Our target is a DUF6043 family protein from Alistipes, possibly just one domain of it. The site on it is made of helices and their neighbouring loops, and it mixes charged side chains with hydrophobic ones.

Here is the target: KPGRPSTTKSLMDMFSPAVTHPDVLRQKIGEYITKRHTQTDIARLKIALDELRYLVVPTNIKPFRDALQAEYGSDIRIVHERGIQEAYSRLTEPLLIGSAVSSRGGEALIIREIKDFLSQ

And here is the nanobody we start from: QVQLVESGGGLVQAGGSLRLSCAASGRTDSIFYMGWFRQAPGKERESVAAINWFNGRTHYADSVKGRFTISRDNSKNTVYLQMNSLKPEDTAVYYCAAVSLENISSPEPYDYWGQGTQVTVSS

Folding the sequences together gives this model.
Amino acid sequence: KPGRPSTTKSLMDMFSPAVTHPDVLRQKIGEYITKRHTQTDIARLKIALDELRYLVVPTNIKPFRDALQAEYGSDIRIVHERGIQEAYSRLTEPLLIGSAVSSRGGEALIIREIKDFLSQ
Amino acid sequence: QVQLVESGGGLVQAGGSLRLSCAASGRTDSIFYMGWFRQAPGKERESVAAINWFNGRTHYADSVKGRFTISRDNSKNTVYLQMNSLKPEDTAVYYCAAVSLENISSPEPYDYWGQGTQVTVSS
Repeated sequence: KPGRPSTTKSLMDMFSPAVTHPDVLRQKIGEYITKRHTQTDIARLKIALDELRYLVVPTNIKPFRDALQAEYGSDIRIVHERGIQEAYSRLTEPLLIGSAVSSRGGEALIIREIKDFLSQ
Repeated sequence: QVQLVESGGGLVQAGGSLRLSCAASGRTDSIFYMGWFRQAPGKERESVAAINWFNGRTHYADSVKGRFTISRDNSKNTVYLQMNSLKPEDTAVYYCAAVSLENISSPEPYDYWGQGTQVTVSS
């Protein structure tokens, strides 16, 4: 049985006040993470949420990962923050991204599809 | 909107130092990365250095590693480029640029640019 309440900031506490339907967003994030929880999948989710301005600024990878672990950790294993940070950095670093233009173009399409899903 | 204003350019002898500043204003909470670019006459604009706005991670072009240092002052919404051991080939207009959170997956992610500041390194 769990002891003390967690001091980890909850996923919903990370939502921007501008999010009009936070329960719906939380449900959509849950649908995403249940099926897609590799380090790259989680990095993509974070990028999509950042681009939509759905998270308070700043929301860094570690607290975001910890909130996912707190909410979904009993059902799925949420990978360590280091791997998510590495994927996030690879997908978003301007100097590195310039050398992989075709990859970044395909990545933009993937992110757009996630954004469309989250904002339905 | 984000506005970027460079300062600190000028004329300096080879081997000398300059410190460039870039003050950001407006929606600075939406900035993801800040970077410095440079363009010499007749050449394409090239990336010089970049810094992650939130965690301070830095990146440098090979031509400036060990000589240039990018840094951020959190309290002033300002990034700096400390340029040491300057060479005539460093002569260029230097531009500050920013990547907003809305653009982090864009093929051309730098969506805000300053006016540029001239750096001239004499022999």

Residues are numbered sequentially along each chain, without an antibody scheme. The structures are models, and every change in binding is a prediction rather than a measurement. Each mutation is made in the nanobody and judged against the working design, the best one so far.

We begin in CDR3 with Y110F, which is a better predicted binder. Tyrosine and phenylalanine both rest against the target's P94, so the contacts alone don't explain the gain. Perhaps a plain aromatic ring suits this nonpolar spot better than one carrying a hydroxyl. The mutation enters the working design.

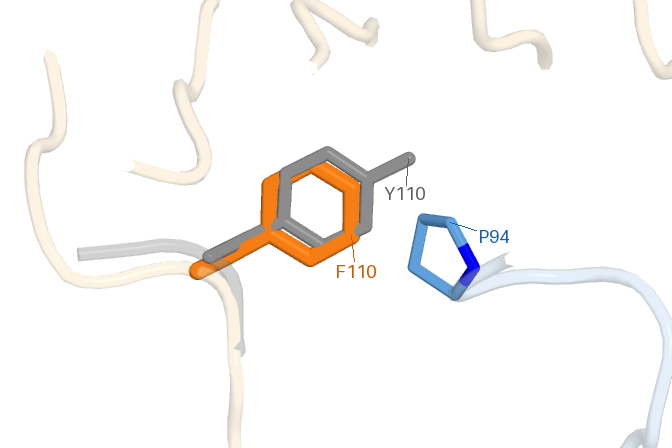
Y110F beside the target's P94, with the old side chain in gray, the new one in orange and target residues in blue. Each close-up shows one of several predicted models, with close polar atoms joined by dashes; only those that persist from model to model count as bonds in the text.

E102Y, also in CDR3, is predicted to be harmful. The glutamate forms a salt bridge with the target's R53, whereas tyrosine can only lie against it. The pose shifts, the binder's D29 and L101 lose their own contacts with R53, and its F54 leaves the target's V57. The missing negative charge is a likely cause, and we keep the glutamate.

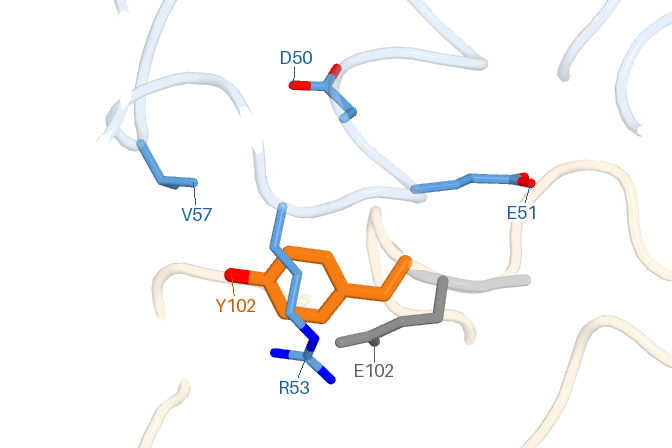
E102Y with the target's D50, E51, R53 and V57.

With F32L in CDR1, predicted affinity decreases sharply. Phenylalanine sits against the target's Y88 and T92, but with leucine the nanobody can't be placed reliably at all. Leucine is hydrophobic too, so what this patch seems to need is the breadth of an aromatic ring.

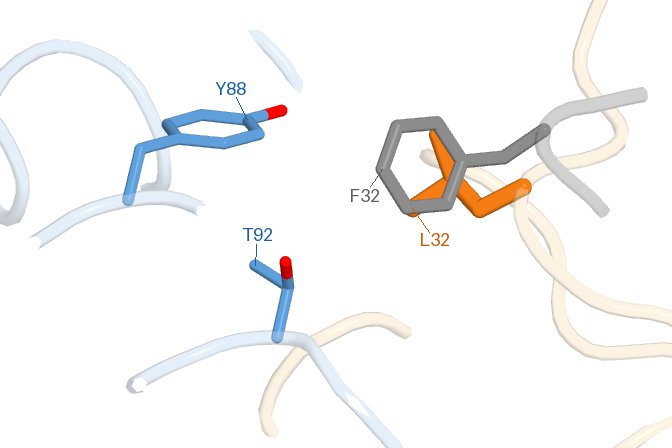
F32L near the target's Y88 and T92.

Next door, Y33R is predicted to be very damaging. The tyrosine lies against the target's P94, while the mutant gives no trustworthy complex to inspect. A long, positively charged side chain may be hard to accommodate beside that proline.

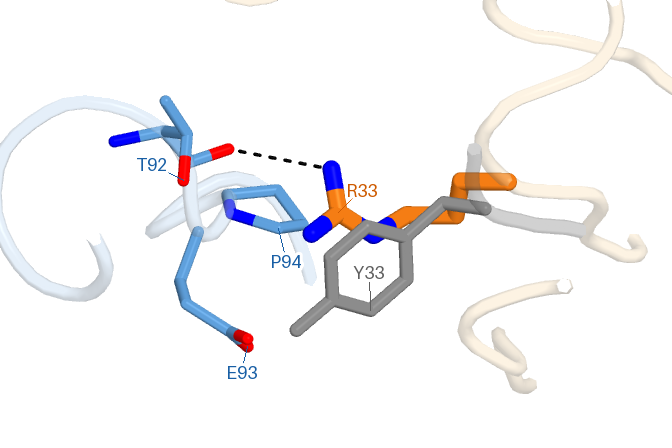
Y33R with the target's T92, E93 and P94.

Back in CDR3, E102W makes a much poorer predicted binder. Tryptophan touches the target's E51 and R53 but cannot replace the salt bridge. The pose moves, bringing the binder's H59 onto the target's L96 and its F110 onto the target's V101. Meanwhile the binder's D29 and L101 lose R53, and its I104 no longer packs against E51. With both aromatics tried here, extra bulk looks like a poor trade for charge.

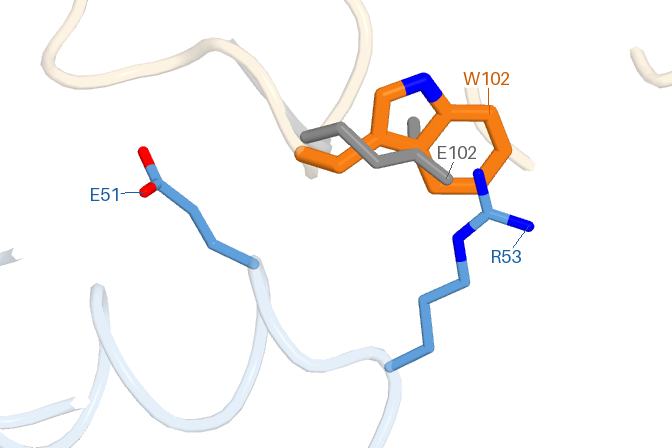
E102W beside the target's E51 and R53.

The modelled interface deteriorates with S30M, in CDR1. Serine only grazes the target's R53, and methionine reaches far enough to settle against it. But the binder's D29 loses its salt bridge to that arginine, its L101 loses contact there too, and its F54 comes off the target's V57. The new contact may come at its neighbours' expense.

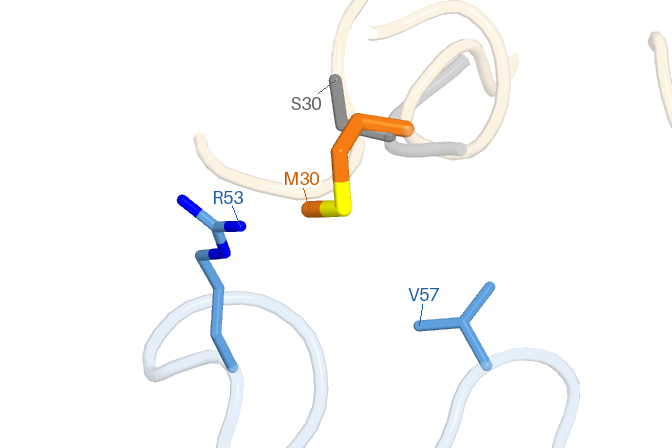
S30M with the target's R53 and V57.

I104D, in CDR3, is predicted to be severely damaging. The isoleucine nestles against the target's I47, E51 and T92, while its backbone hydrogen-bonds to the target's E51 and R104. With aspartate, no convincing binding mode emerges. Presumably we have removed a hydrophobic anchor and put a negative charge beside a glutamate.

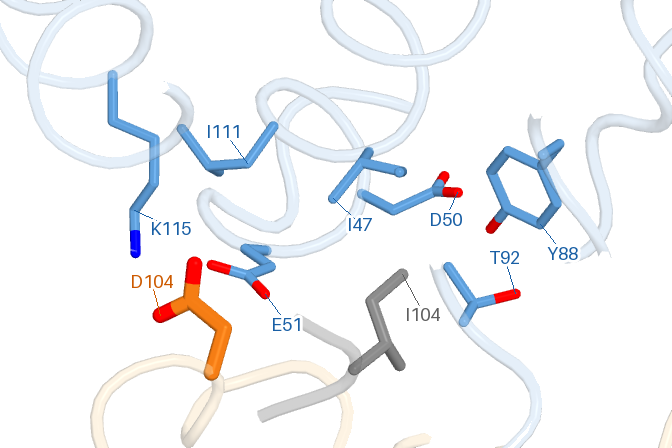
I104D laid onto the earlier design's pose, among target residues including I47, D50, E51 and T92.

For Y33F in CDR1, predicted affinity decreases steeply. The ring that lies against the target's P94 is still there and only the hydroxyl is gone, yet the model no longer settles on a pose. Some polar character may matter here, though the tyrosine shows no hydrogen bond to the target that would explain it.

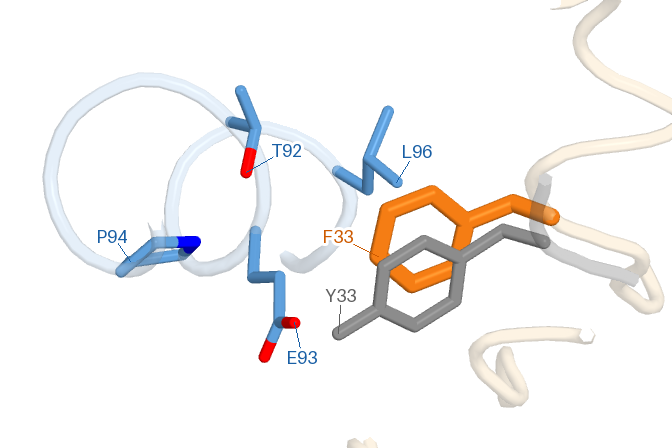
Y33F near the target's T92, E93, P94 and L96.

Moving to CDR2, R57A is predicted to be tolerated, with essentially no change. Arginine makes a salt bridge with the target's E93, and alanine makes no lasting contact. That bridge apparently adds little, perhaps because water competes for both charges. With nothing gained, the working design keeps its arginine.

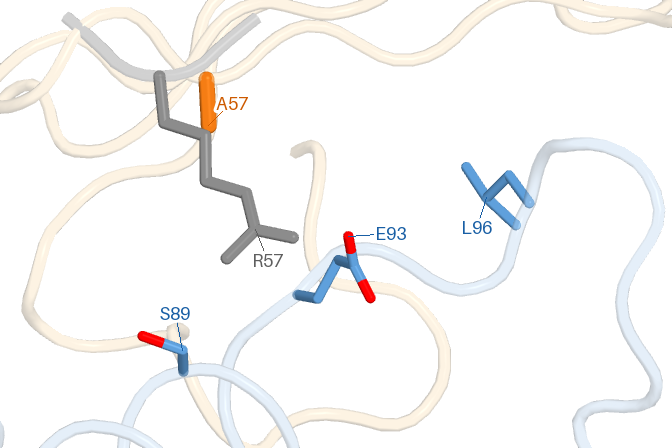
R57A with the target's S89, E93 and L96.

I104V, in CDR3, is a far poorer predicted binder. Valine is hydrophobic and branched like isoleucine, just one carbon smaller, yet the mutant has no dependable pose. This suggests that the hollow lined by the target's I47, E51 and T92 has to be filled closely, and that greasiness alone isn't enough.

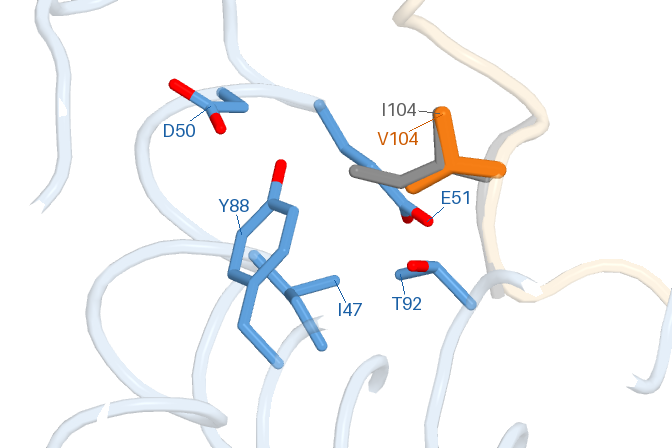
I104V among the target's I47, D50, E51, Y88 and T92.

Two residues along, S106T is predicted to be harmful. Serine brushes the target's E51 and R104, and threonine brushes only E51. Such faint contacts explain little, although a branched side chain might disturb the local shape of CDR3.

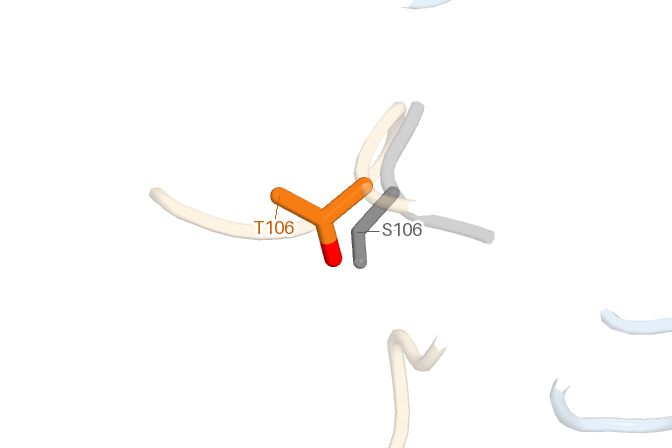
S106T, with no target residue close enough to be drawn.

Predicted affinity decreases with P107G, in the same loop. Proline lightly touches the target's V101, R104, G105 and A108, whereas glycine skims V101 and S102. The binder's I104 also loses its contact with the target's T92. Proline restricts the backbone and glycine frees it, so the ring may help hold CDR3 in position.

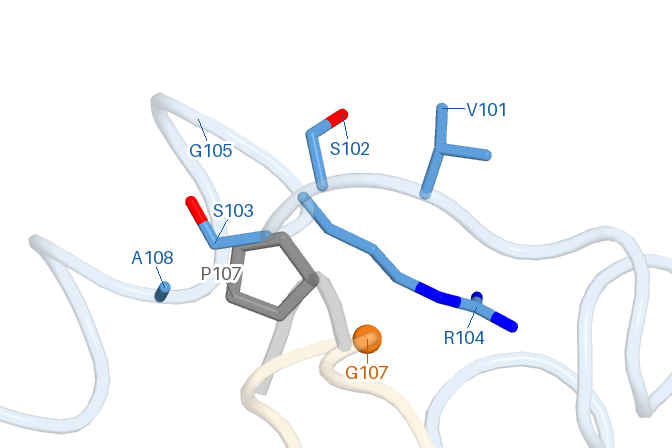
P107G beside target residues including V101, R104, G105 and A108.

In CDR2, H59Y gives a poorer predicted binder. Histidine leans on the target's E93, and tyrosine reaches both E93 and P94. Elsewhere, though, the binder's F32 comes away from the target's T92. The larger ring may nudge the nanobody out of its seat, so again an added contact is no guarantee.

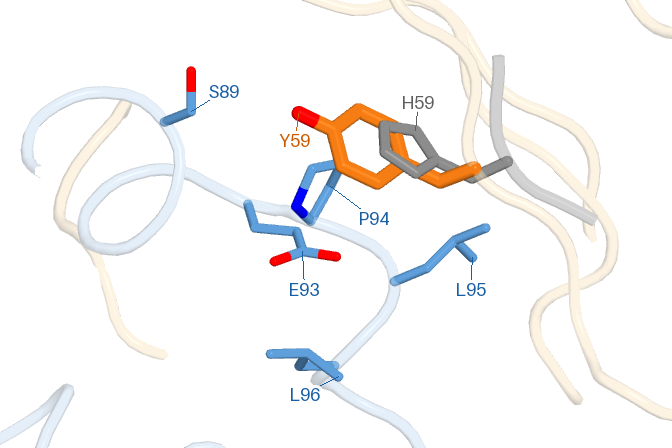
H59Y with the target's S89, E93, P94, L95 and L96.

S105D, in CDR3, makes the modelled interface deteriorate badly. The serine hydrogen-bonds to the target's E51 through both its backbone and its side chain, and touches the target's I111. The mutant yields no credible complex. Aspartate probably replaces a hydrogen-bond donor with a charge that E51 repels.

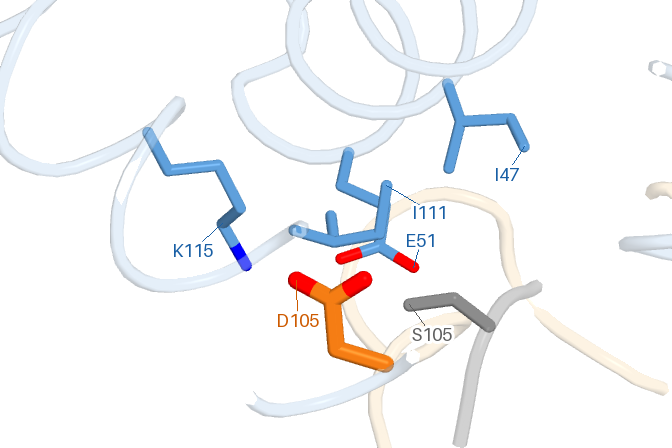
S105D laid onto the earlier design's pose, with the target's I47, E51, I111 and K115.

Returning to CDR1, F32Y is predicted to be harmless but no improvement. Tyrosine keeps the ring against the target's Y88 and T92 and adds a hydrogen bond to T92. The binder's H59 picks up the target's L96, while its L101 lets go of the target's R53. Set beside the leucine mutant, this suggests that the ring is what counts. We stay with phenylalanine.

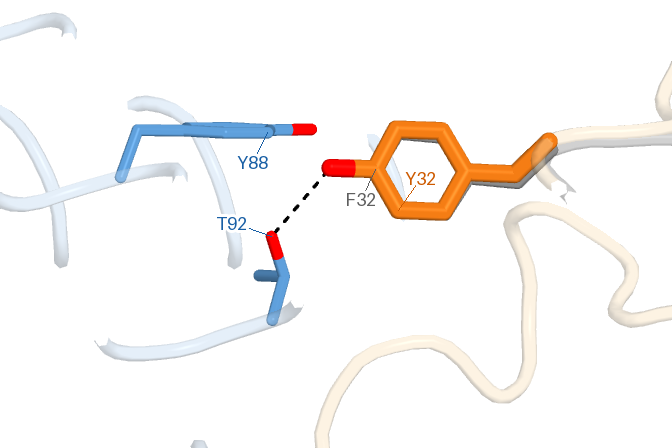
F32Y beside the target's Y88 and T92.

A50H, in CDR2, is predicted to be highly damaging. The small alanine fits against the target's L95, and with histidine the placement of the nanobody becomes uncertain. There is probably too little room for a bulky, polar ring against that leucine.

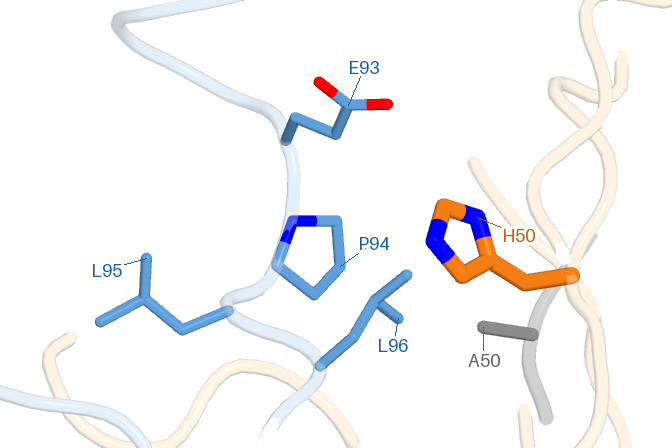
A50H with the target's E93, P94, L95 and L96.

With Y33N in CDR1, the modelled interface improves greatly. Asparagine keeps the contact with the target's P94, and the binder's A50 and H59 now reach that proline too. The binder's P107 settles against the target's R104, although its D29 loses the salt bridge to R53 and its S105 leaves the target's I111. A smaller, neutral, polar residue may let the target's loop sit closer, which would fit the poor showing of bulky arginine and phenylalanine here. This mutation joins the working design.

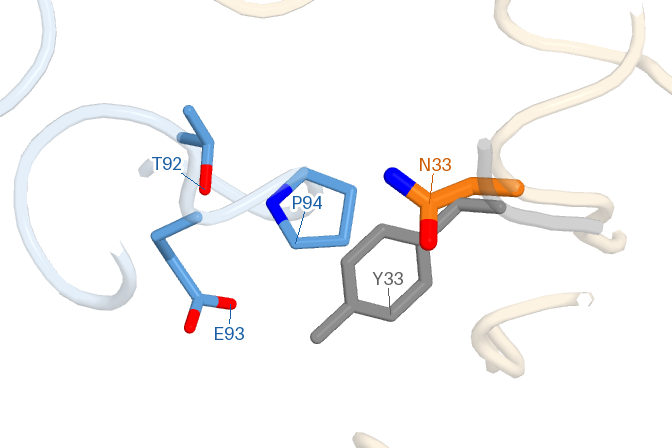
Y33N with the target's T92, E93 and P94.

The best design overall is therefore Y33N+Y110F. It is a far better predicted binder than the starting nanobody, though its modelled interface carries only moderate confidence.

Here is its sequence: QVQLVESGGGLVQAGGSLRLSCAASGRTDSIFNMGWFRQAPGKERESVAAINWFNGRTHYADSVKGRFTISRDNSKNTVYLQMNSLKPEDTAVYYCAAVSLENISSPEPFDYWGQGTQVTVSS

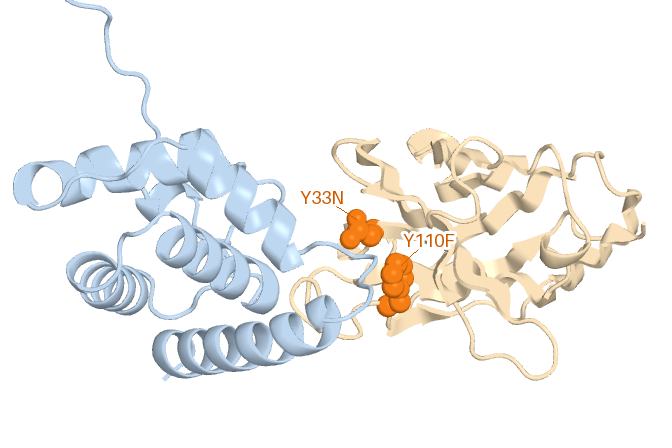
The whole final complex, with the target in pale blue, the binder in pale orange and the Y33N and Y110F side chains as orange spheres.

So what does this target want from a binder? Along its helices, the predictions favor a full-sized isoleucine at binder position 104, set against the target's I47, E51 and T92, and a serine at 105 to hydrogen-bond with E51. They favor keeping the binder's S106 and P107 behind them, and an aromatic ring at 32 against the target's Y88. Facing the target's R53, they prefer glutamate at binder position 102 to a large aromatic.

Around the target's loop from E93 to L95, the predictions favor a compact surface: asparagine at binder position 33, alanine at 50 and histidine at 59, with phenylalanine at 110 covering P94 and L95. The binder's R57 and its salt bridge appear dispensable.

The things to avoid, on these predictions, are negative charge beside the target's E51, smaller side chains at binder positions 32 and 104, glycine at 107, arginine or phenylalanine at 33, and extra bulk at 30, 50, 59 or 106.